# Design review of a minibinder against Drosophila acylphosphatase

The target was acylphosphatase from Drosophila.

Target sequence: MKSPSVATQTEKSALRTHGTKKTNVLQRPEPAKVSVVENQTVVIKSCEFEVFGIVKDVSFRHYTLRRAQKLGVRGWCMNSENGTILGLIQGNPRSFEAMRLWLTYTGSPTSRIDKCVFGPTTELVEFTFEEFTIRM

Starting binder sequence: QREEERRRKEERYQRKKKIMEKVLDQLEEELEEYESLKDMQIRFVRLLKENGFSAKEIREIMRDAFPDFLQ

The two are predicted to dock like this:
């Protein structure tokens, strides 16, 4: 019996004994976990954030966009009505954490960051944004 | 002189902020080399030391940024 779906991987199969077929040799050589061909799971971390301090009128959103583009981080940011910067970041685990460090300790050149608060981190199998954008 | 103290504090803050940006730029160049988040965190501590942050400052940064890292 031939498997027609060899498009992604033709390799391997674990032998299963459905009892069937054949000459009678009941042998199953099974390395217990050797032939694992798994679907790749992409881990993208996502969280919301709010930056407090002197962050209005200091080009904070522009520099956030530039840093996100450099790191491959997607999401959005905006000025809030309370004079903070609100947003959401998504990225691979290391770029995600690097972006969080930047939001906490660096920000735009003339800003002063009093604190950055992050919402819960979720893990996704893929990005849910196509880029990083500045919202109104 | 309260105004002078405030000016000195702001200058120190802005200087360390620039140094931190340099540290983060270097960390980011190496991101694909880390095997784990803990390895990245250890490298971050070393970069902070190399760029003149004191042990007290580093402890405060790591406590705030990575609370589970400190034992």
């Amino acid at each position: 019996m031939k498997s027609p779906s060899v498009a992604t991987q033709t390799e391997k199969s674990a032998l299963r004994t459905h009892g069937t077929k054949k000459t009678n040799v009941l042998q199953r050589p099974e390395p217990a976990k050797v032939s694992v061909v798994e679907n790749q799971t992409v881990v993208i971390k996502s969280c919301e954030f709010e930056v407090f301090g002197i962050v209005k009128d200091v080009s904070f959103r522009h520099y956030t966009l530039r840093r996100a583009q450099k790191l491959g981080v997607r999401g959005w940011c905006m000025n809030s009505e309370n004079g903070t910067i609100l947003g959401l970041i998504q990225g691979n685990p290391r770029s995600f954490e690097a972006m969080r460090l930047w939001l906490t300790y660096t920000g735009s050149p003339t800003s002063r960051i009093d604190k950055c608060v992050f919402g819960p981190t979720t893990e996704l199998v893929e990005f849910t944004f196509e880029e990083f954008t500045i919202r109104m | 002189q309260r105004e002078e103290e405030r000016r000195r504090k702001e200058e120190r803050y802005q200087r360390k902020k620039k140094i931190m940006e340099k540290v983060l730029d270097q960390l980011e160049e190496e991101l694909e080399e880390y095997e784990s988040l803990k390895d990245m965190q250890i490298r971050f501590v070393r970069l902070l030391k190399e760029n003149g942050f004191s042990a007290k400052e580093i402890r405060e940064i790591m406590r705030d940024a990575f609370p589970d890292f400190l034992q």

All structures and binding effects here were computed, and only experiments could confirm them.

Step 1. In the binder's first helix, leucine 24 was mutated to valine and aspartate 25 to tyrosine. Leu24 had rested against target Leu101 and Trp102, and Asp25 had formed salt bridges with target Arg67 and Lys70. With these mutations, predicted affinity fell sharply, and the starting sequence remained the working design. Val24 kept the same partners, while Tyr25 lay against Arg67 and Trp102. Losing charge pairing was a plausible cause, though the shorter valine may have contributed.

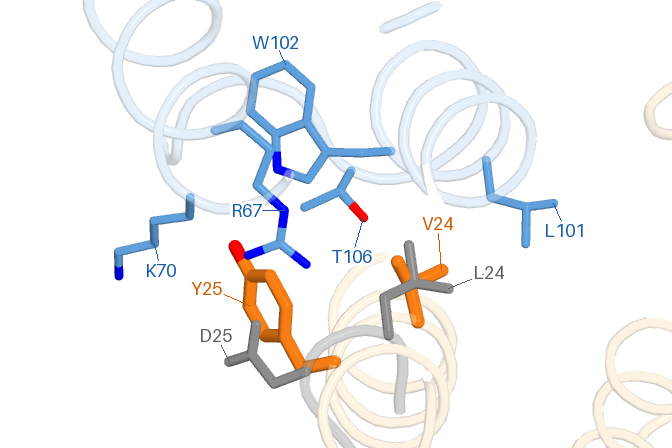
Leucine 24 to valine and aspartate 25 to tyrosine near target Arg67, Lys70, Leu101 and Trp102, with old side chains gray, new ones orange and target residues blue. Only one of the repeated predictions is pictured each time, with dashes for its possible hydrogen bonds; some don't hold up in repeat predictions, and the text doesn't count them.

Step 2. Leucine 37, in the binder's second helix and in contact with target Glu97, was mutated to lysine. The binder's modelled hold loosened, and the mutation was dropped. Lys37 gained a salt bridge to Glu97 but also approached target Lys45, so repulsion between like charges may have outweighed the new pairing.

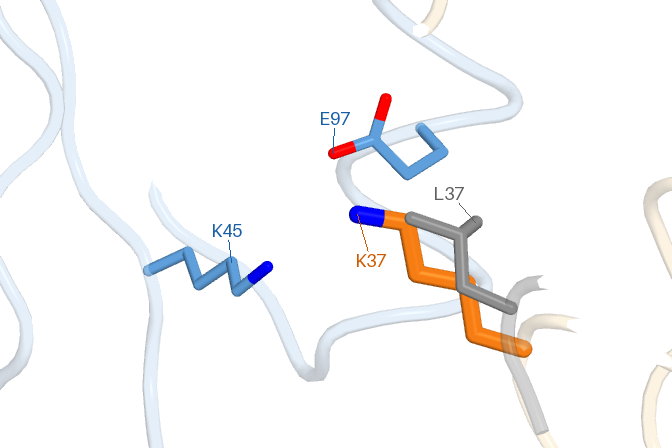
Leucine 37 to lysine, with target Lys45 and Glu97.

Step 3. Binder methionine 20 was mutated to isoleucine and phenylalanine 66 to valine. Met20 had touched target Tyr105, and Phe66, in a loop, had covered target Glu97 and Leu101. Computed against the working design, the pair was negative for binding and was discarded. Ile20 still met Tyr105, and binder Leu31 gained contact with target Ala98, but Val66 reached only Leu101. Reduced coverage may have mattered, although the mutations were not separated.

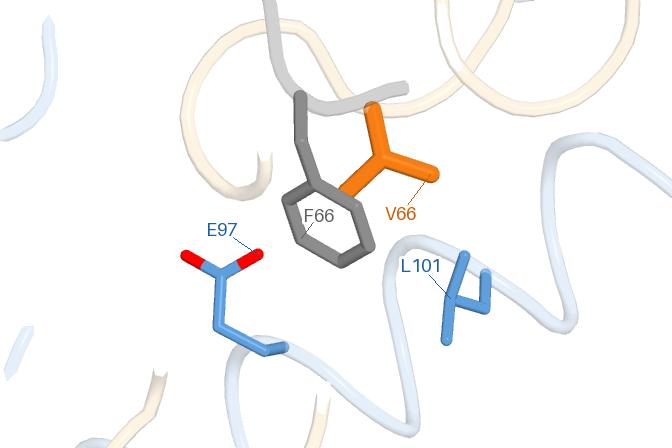
Phenylalanine 66 to valine near target Glu97 and Leu101, with the old binder laid onto the new pose.

Step 4. Lysine 17, in the binder's first helix, was mutated to isoleucine. It had lain against target Thr106 and hydrogen-bonded to the backbone of Ser108, Pro109 and Ser111, as well as the Ser111 side chain. The predicted effect on binding was strongly negative, so lysine stayed. Ile17 only grazed target Tyr105, and binder Gln14 lost its bond to Ser111. The target loop probably needed lysine's long reach and its amine, which can donate to several oxygens at once.

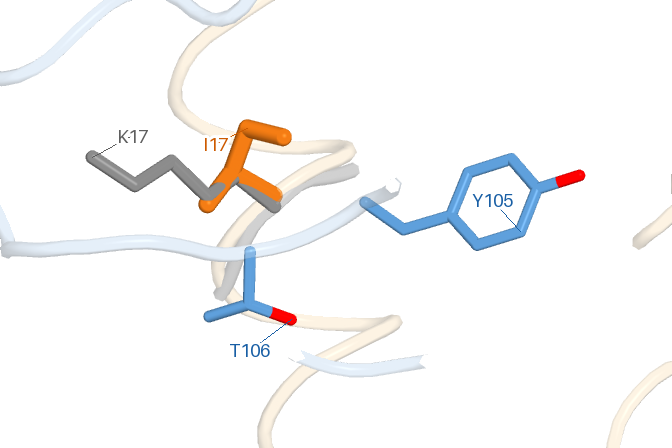
Lysine 17 to isoleucine near target Tyr105 and Thr106, with the old binder laid onto the new pose.

Step 5. Binder glutamine 14 was mutated to aspartate and isoleucine 61 to asparagine. Gln14 had bonded to the backbone of target Ser111, while Ile61, in the third helix, had leaned on target Tyr105 and bonded to it through its own backbone. This binder was predicted to underperform the working design badly and was set aside. Asn61 preserved both interactions, but Asp14 made no lasting contact. Binder Glu10 and Lys17 also lost their links to target Arg112 and Pro109, respectively. Either disruption along the loop or added polarity beside Tyr105 could have been responsible.

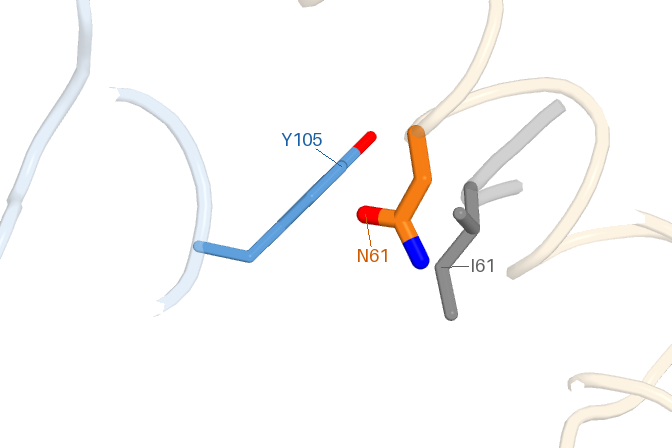
Isoleucine 61 to asparagine, with target Tyr105.

Step 6. Binder lysine 17, the hydrogen-bond donor to target Ser108, Pro109 and Ser111, was mutated to glutamate. Compared with the working design, this produced far looser predicted binding and was rejected. No reliable bound arrangement emerged, so contacts could not be assigned. A carboxylate would probably be repelled by the backbone oxygens that had welcomed an amine.

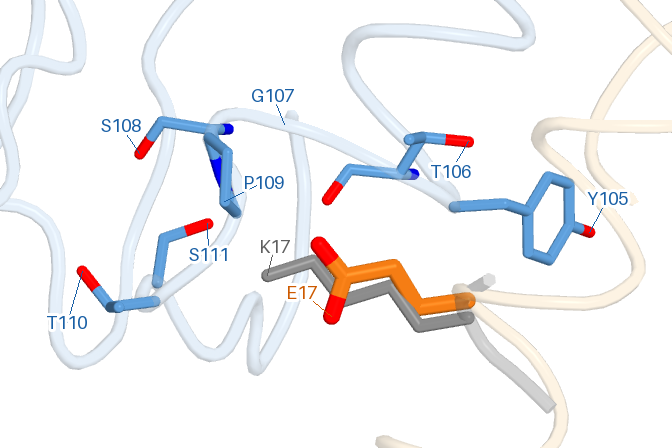
Lysine 17 to glutamate, with target residues Tyr105 through Ser111.

Step 7. Binder tyrosine 13 was mutated to proline and phenylalanine 66 to tyrosine. Tyr13 had rested on target Arg112 and bonded to the Ile113 backbone, while Phe66 had contacted target Glu97 and Leu101. Expected affinity decreased, and neither mutation was kept. Tyr66 hydrogen-bonded to Glu97 but left Leu101, and Pro13 had no stable partner. Binder Glu10, Gln14 and Lys17 also lost interactions. Proline may have distorted the first helix, although the lost Leu101 contact offered another explanation.

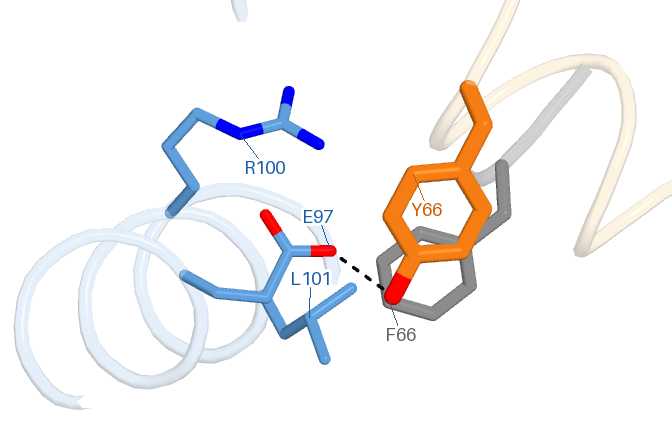
Phenylalanine 66 to tyrosine, with target Glu97, Arg100 and Leu101.

Step 8. Binder glutamate 10 was mutated to alanine and tyrosine 13 to histidine. Both had engaged the target strand, Glu10 through a salt bridge to Arg112 and Tyr13 through Arg112 and the Ile113 backbone. The predicted hold weakened, leaving the working design unchanged. His13 still lay on Arg112, but the salt bridge and backbone bond disappeared. Either loss could have accounted for the decline.

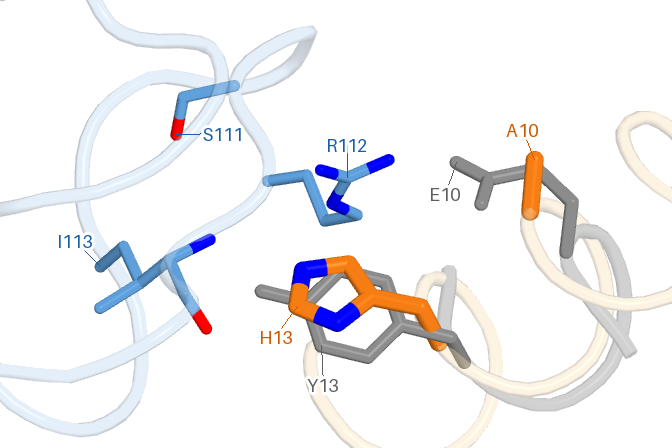
Glutamate 10 to alanine and tyrosine 13 to histidine, with target Ser111, Arg112 and Ile113.

Step 9. Methionine 40, in the binder's second helix and lying against target Arg94, was mutated to glutamate. The computed outcome was heavily negative for binding, so methionine was retained. Glu40 touched Arg94 without forming a salt bridge, while the backbone of binder Glu35 gained a bond to that arginine. The site probably suited a flexible nonpolar chain better than an unpaired charge, particularly with target Glu97 nearby.

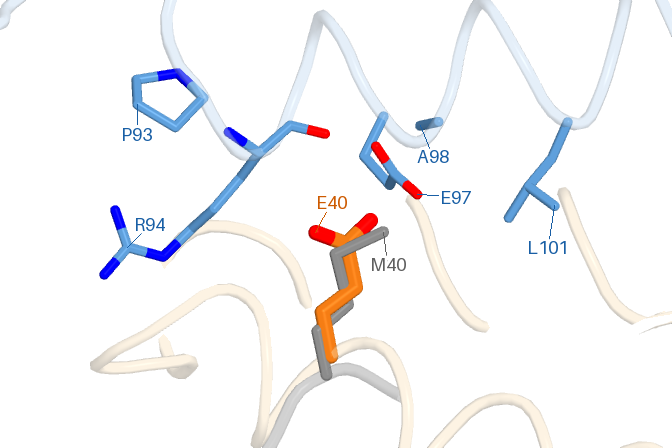
Methionine 40 to glutamate, with target Pro93, Arg94, Glu97, Ala98 and Leu101.

Step 10. Leucine 31, late in the binder's first helix, was mutated to tyrosine. It had contacted target Arg94 through both packing and a backbone hydrogen bond. The modelled effect on binding was negative, and the mutation was abandoned. Tyr31 stayed against Arg94 and bonded to target Asn92, but the backbone bond vanished, as did binder Gln14's bond to target Ser111. The larger ring may have shifted the helix.

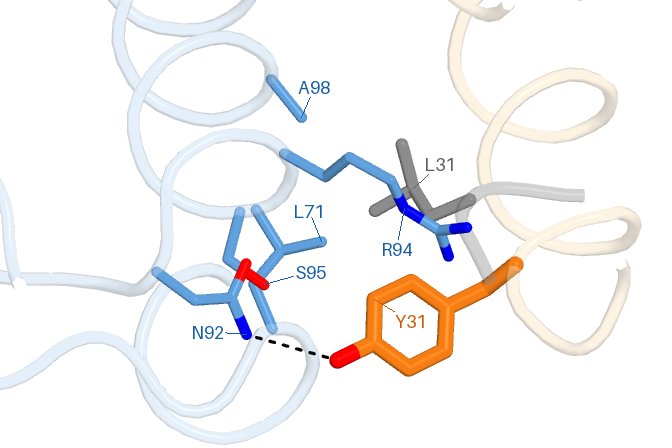
Leucine 31 to tyrosine, with target Leu71, Asn92, Arg94, Ser95 and Ala98.

Step 11. Phenylalanine 44, in the binder's second helix and resting on target Leu101, was mutated to tyrosine. This binder roughly matched the working design in predicted affinity and did not replace it. Tyr44 kept the contact, while binder Leu24 and Glu28 gained target Ala98 and binder Leu31 gained Ser95. Preserving the aromatic ring probably preserved what mattered, and the extra contacts brought no evident benefit.

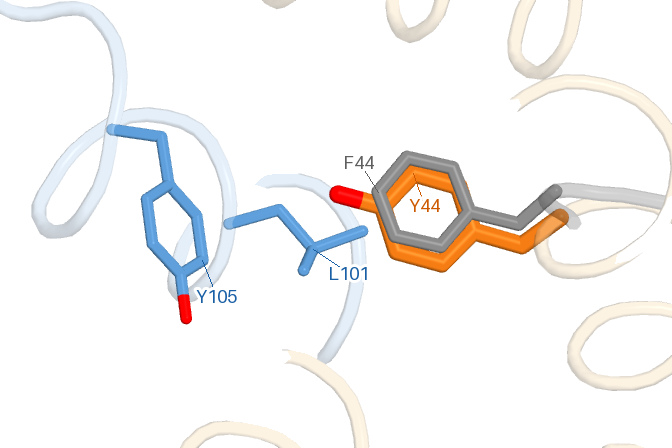
Phenylalanine 44 to tyrosine, with target Leu101 and Tyr105.

Step 12. Glutamate 35, a binder loop residue with no persistent target contact, was mutated to glycine. This produced tighter predicted binding, and the variant became the working design. Gly35 made no steady contact either, and binder Ile61 lost its backbone bond to target Tyr105, so the contacts did not explain the gain. Glycine may have eased the turn between the first two helices.

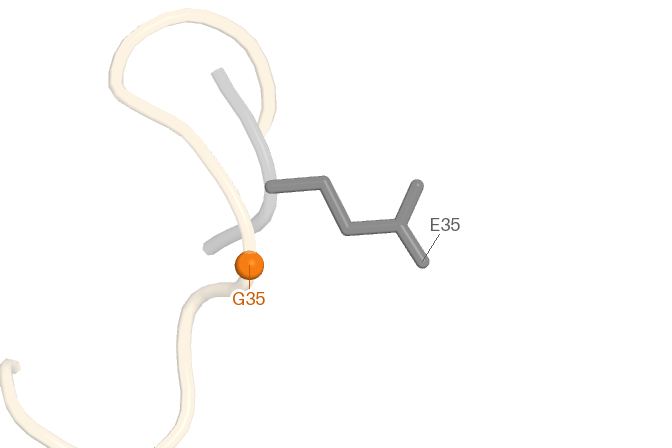
Glutamate 35 to glycine, with no target residue close enough to be drawn.

Step 13. Binder glutamine 14, bonded to the backbone of target Ser111, was mutated to arginine. Predicted affinity stayed about level, so glutamine remained. Arg14 bonded to the backbones of both Thr110 and Ser111, but binder Lys17 lost its packing against target Thr106 and its bond to Pro109. The gains and losses along this loop may have cancelled.

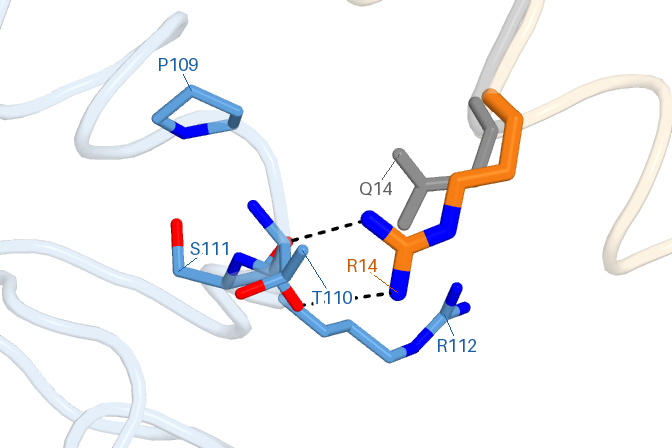
Glutamine 14 to arginine, with target Pro109, Thr110, Ser111 and Arg112.

Step 14. Binder tyrosine 13 was mutated to histidine and lysine 17 to phenylalanine. Tyr13 had engaged target Arg112 and Ile113, while Lys17 had bonded to target Thr106, Ser108, Pro109 and Ser111. The modelled hold loosened greatly, and both mutations were discarded. His13 retained only Arg112, and Phe17 merely rested on Thr106. Losing the lysine's bonds fitted steps 4 and 6, though histidine may have added to the cost.

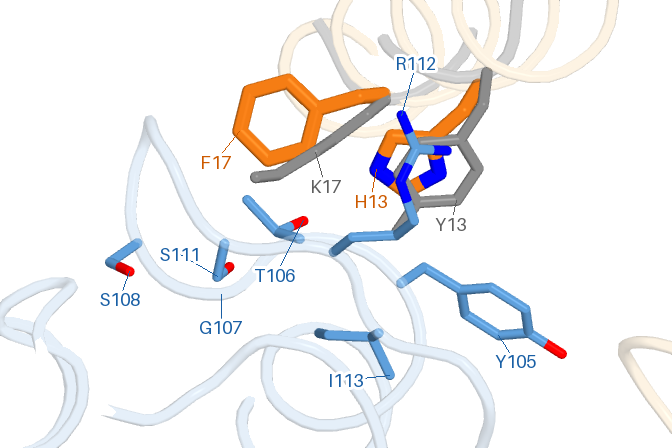
Tyrosine 13 to histidine and lysine 17 to phenylalanine, with target Thr106, Ser108, Ser111, Arg112 and Ile113.

Step 15. Binder glutamate 28 was mutated to arginine and aspartate 64 to phenylalanine. Glu28 had paired with target Arg67 and touched Leu71, while Asp64, in the third helix, had only brushed target Tyr105. The computed outcome was essentially flat for binding, and the pair was not adopted. Arg28 lay against Arg67, Lys70 and Leu71, bringing like charges together. Phe64 reached target Thr104, and binder Leu24's backbone bonded to Arg67. These additions may have offset the charge reversal.

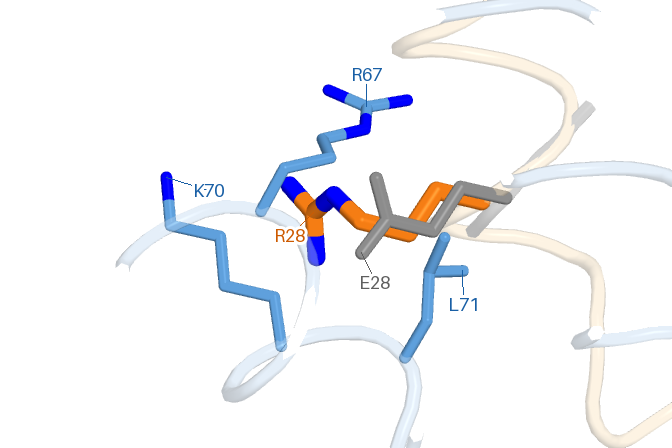
Glutamate 28 to arginine, with target Arg67, Lys70 and Leu71.

Step 16. Binder tyrosine 13 was mutated to isoleucine and methionine 40 to tyrosine. Tyr13 had engaged target Arg112 and Ile113, and Met40 had touched target Arg94. The predicted effect on binding was severely negative, so neither was carried forward. Ile13 had no consistent partner, and Tyr40 met target Ala98 instead of Arg94. Two separate footholds had been lost, and either could have driven the result.

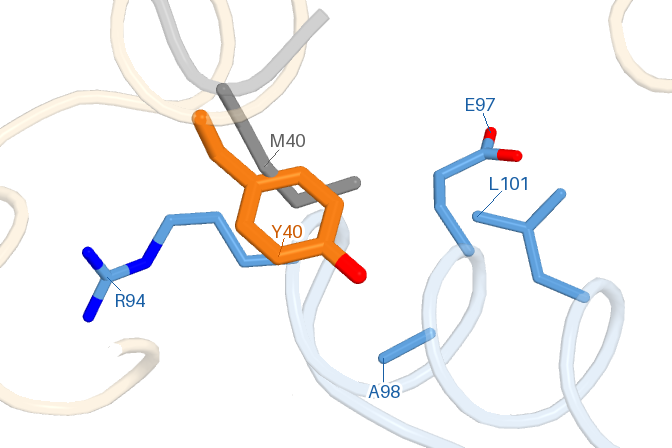
Methionine 40 to tyrosine, with target Arg94, Glu97, Ala98 and Leu101.

Step 17. Binder tyrosine 34 was mutated to phenylalanine and alanine 65 to asparagine. Tyr34, in a loop, had bonded through its backbone to target Arg94, while Ala65, in the third helix, had skimmed target Glu97, Leu101 and Tyr105. This binder was predicted to outbind the working design and replaced it. Phe34 scarcely reached Arg94, but Asn65 settled against Leu101 and Tyr105 and hydrogen-bonded to the latter. Filling that space with an amide was a plausible benefit, although neither mutation was tested alone.

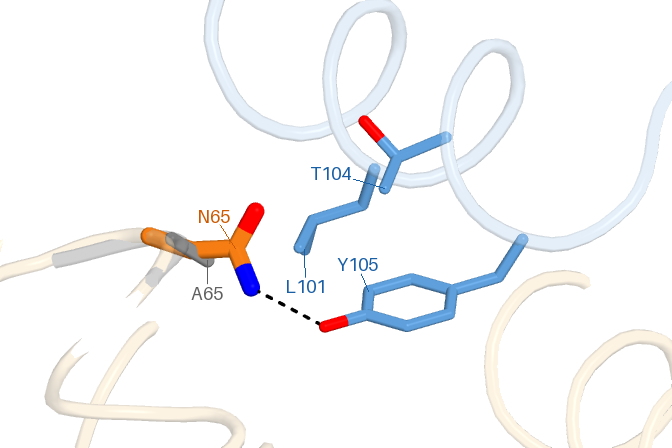
Alanine 65 to asparagine, with target Leu101, Thr104 and Tyr105.

Step 18. Binder lysine 17, still touching target Thr106 and bonded to Ser108, Pro109 and Ser111, was mutated to tyrosine. This produced much looser computed binding, and lysine was kept. Tyr17 lay against Thr106 and Pro109 and bonded to the target's Gly107 backbone. A neutral hydroxyl apparently could not replace a charged amine serving several acceptors.

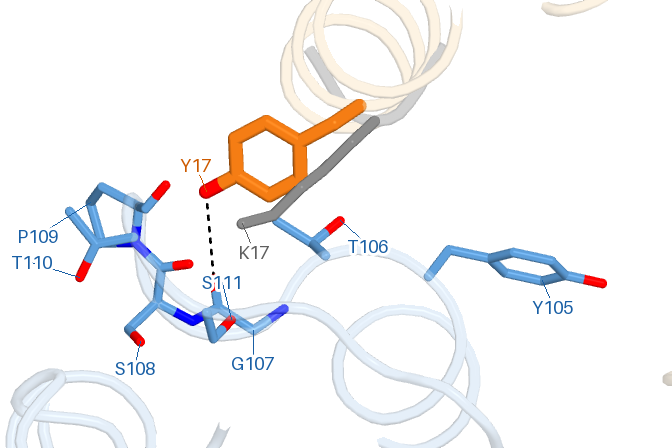
Lysine 17 to tyrosine, with target residues Tyr105 through Ser111.

Step 19. Binder phenylalanine 44, resting on target Leu101, was mutated to glutamine. Expected affinity dropped steeply, and the mutation was rejected. Gln44 hardly reached Leu101, and binder Asn65 lost its packing against Leu101 and Tyr105. New contacts from binder Lys17 to target Thr106, and from binder Leu37 to Pro93 and Arg94, did not compensate. Since tyrosine had been tolerated, a large ring probably mattered here, both covering Leu101 and supporting neighbouring contacts.

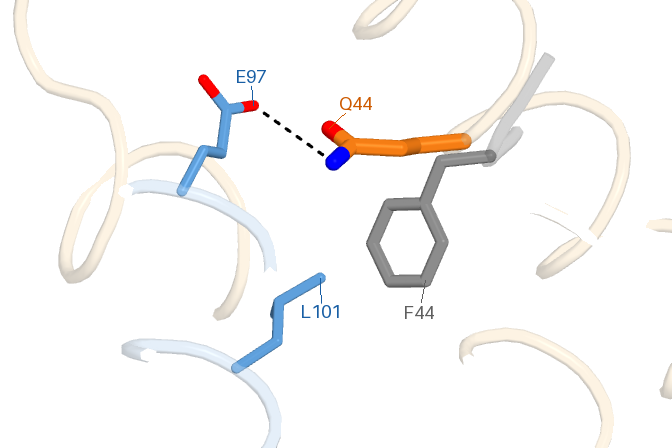
Phenylalanine 44 to glutamine, with target Glu97 and Leu101.

The best design was the one from step 17, carrying glutamate 35 to glycine, tyrosine 34 to phenylalanine and alanine 65 to asparagine. It was predicted to bind far better than the starting binder, and its interface was modelled with confidence.

Final binder sequence: QREEERRRKEERYQRKKKIMEKVLDQLEEELEEFGSLKDMQIRFVRLLKENGFSAKEIREIMRDNFPDFLQ

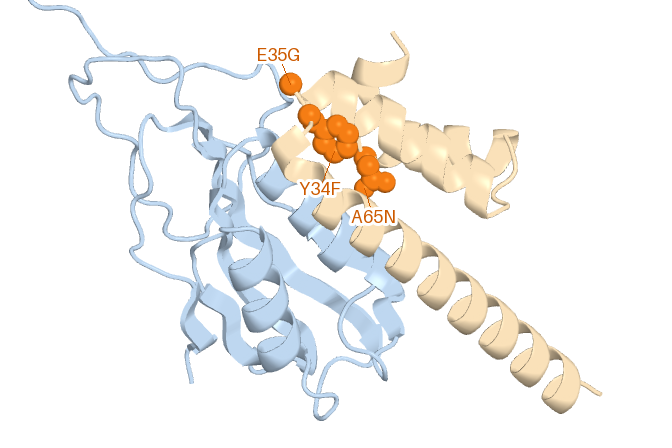
The whole final complex, with the target pale blue, the binder pale orange and side chains that differ from the start as orange spheres.

The predictions most clearly favored lysine at binder position 17, donating hydrogen bonds into the target loop from Ser108 to Ser111. Every replacement was accompanied by a large predicted loss. Nearby, they supported keeping binder Tyr13 and Glu10 against target Arg112 and Ile113, although neither was changed alone.

Along the target helix from Arg94 to Thr106, they favored largely nonpolar coverage: an aromatic ring at binder position 44, methionine at 40 and leucines at 31 and 37. Binder Leu24 and Phe66 also covered target Leu101, Met20 and Ile61 met Tyr105, and Asn65 touched both, but evidence for these came from paired mutations. Acidic binder residues 25 and 28 complemented target Arg67, though position 28 appeared negotiable. Glycine was favored at binder position 35 despite lying outside the interface.

The predictions argued against removing the amine at binder position 17, introducing lysine at 37 or glutamate at 40, and replacing the ring at 44 with a smaller polar group. New hydrogen bonds or salt bridges were not enough when they displaced existing contacts or brought like charges together.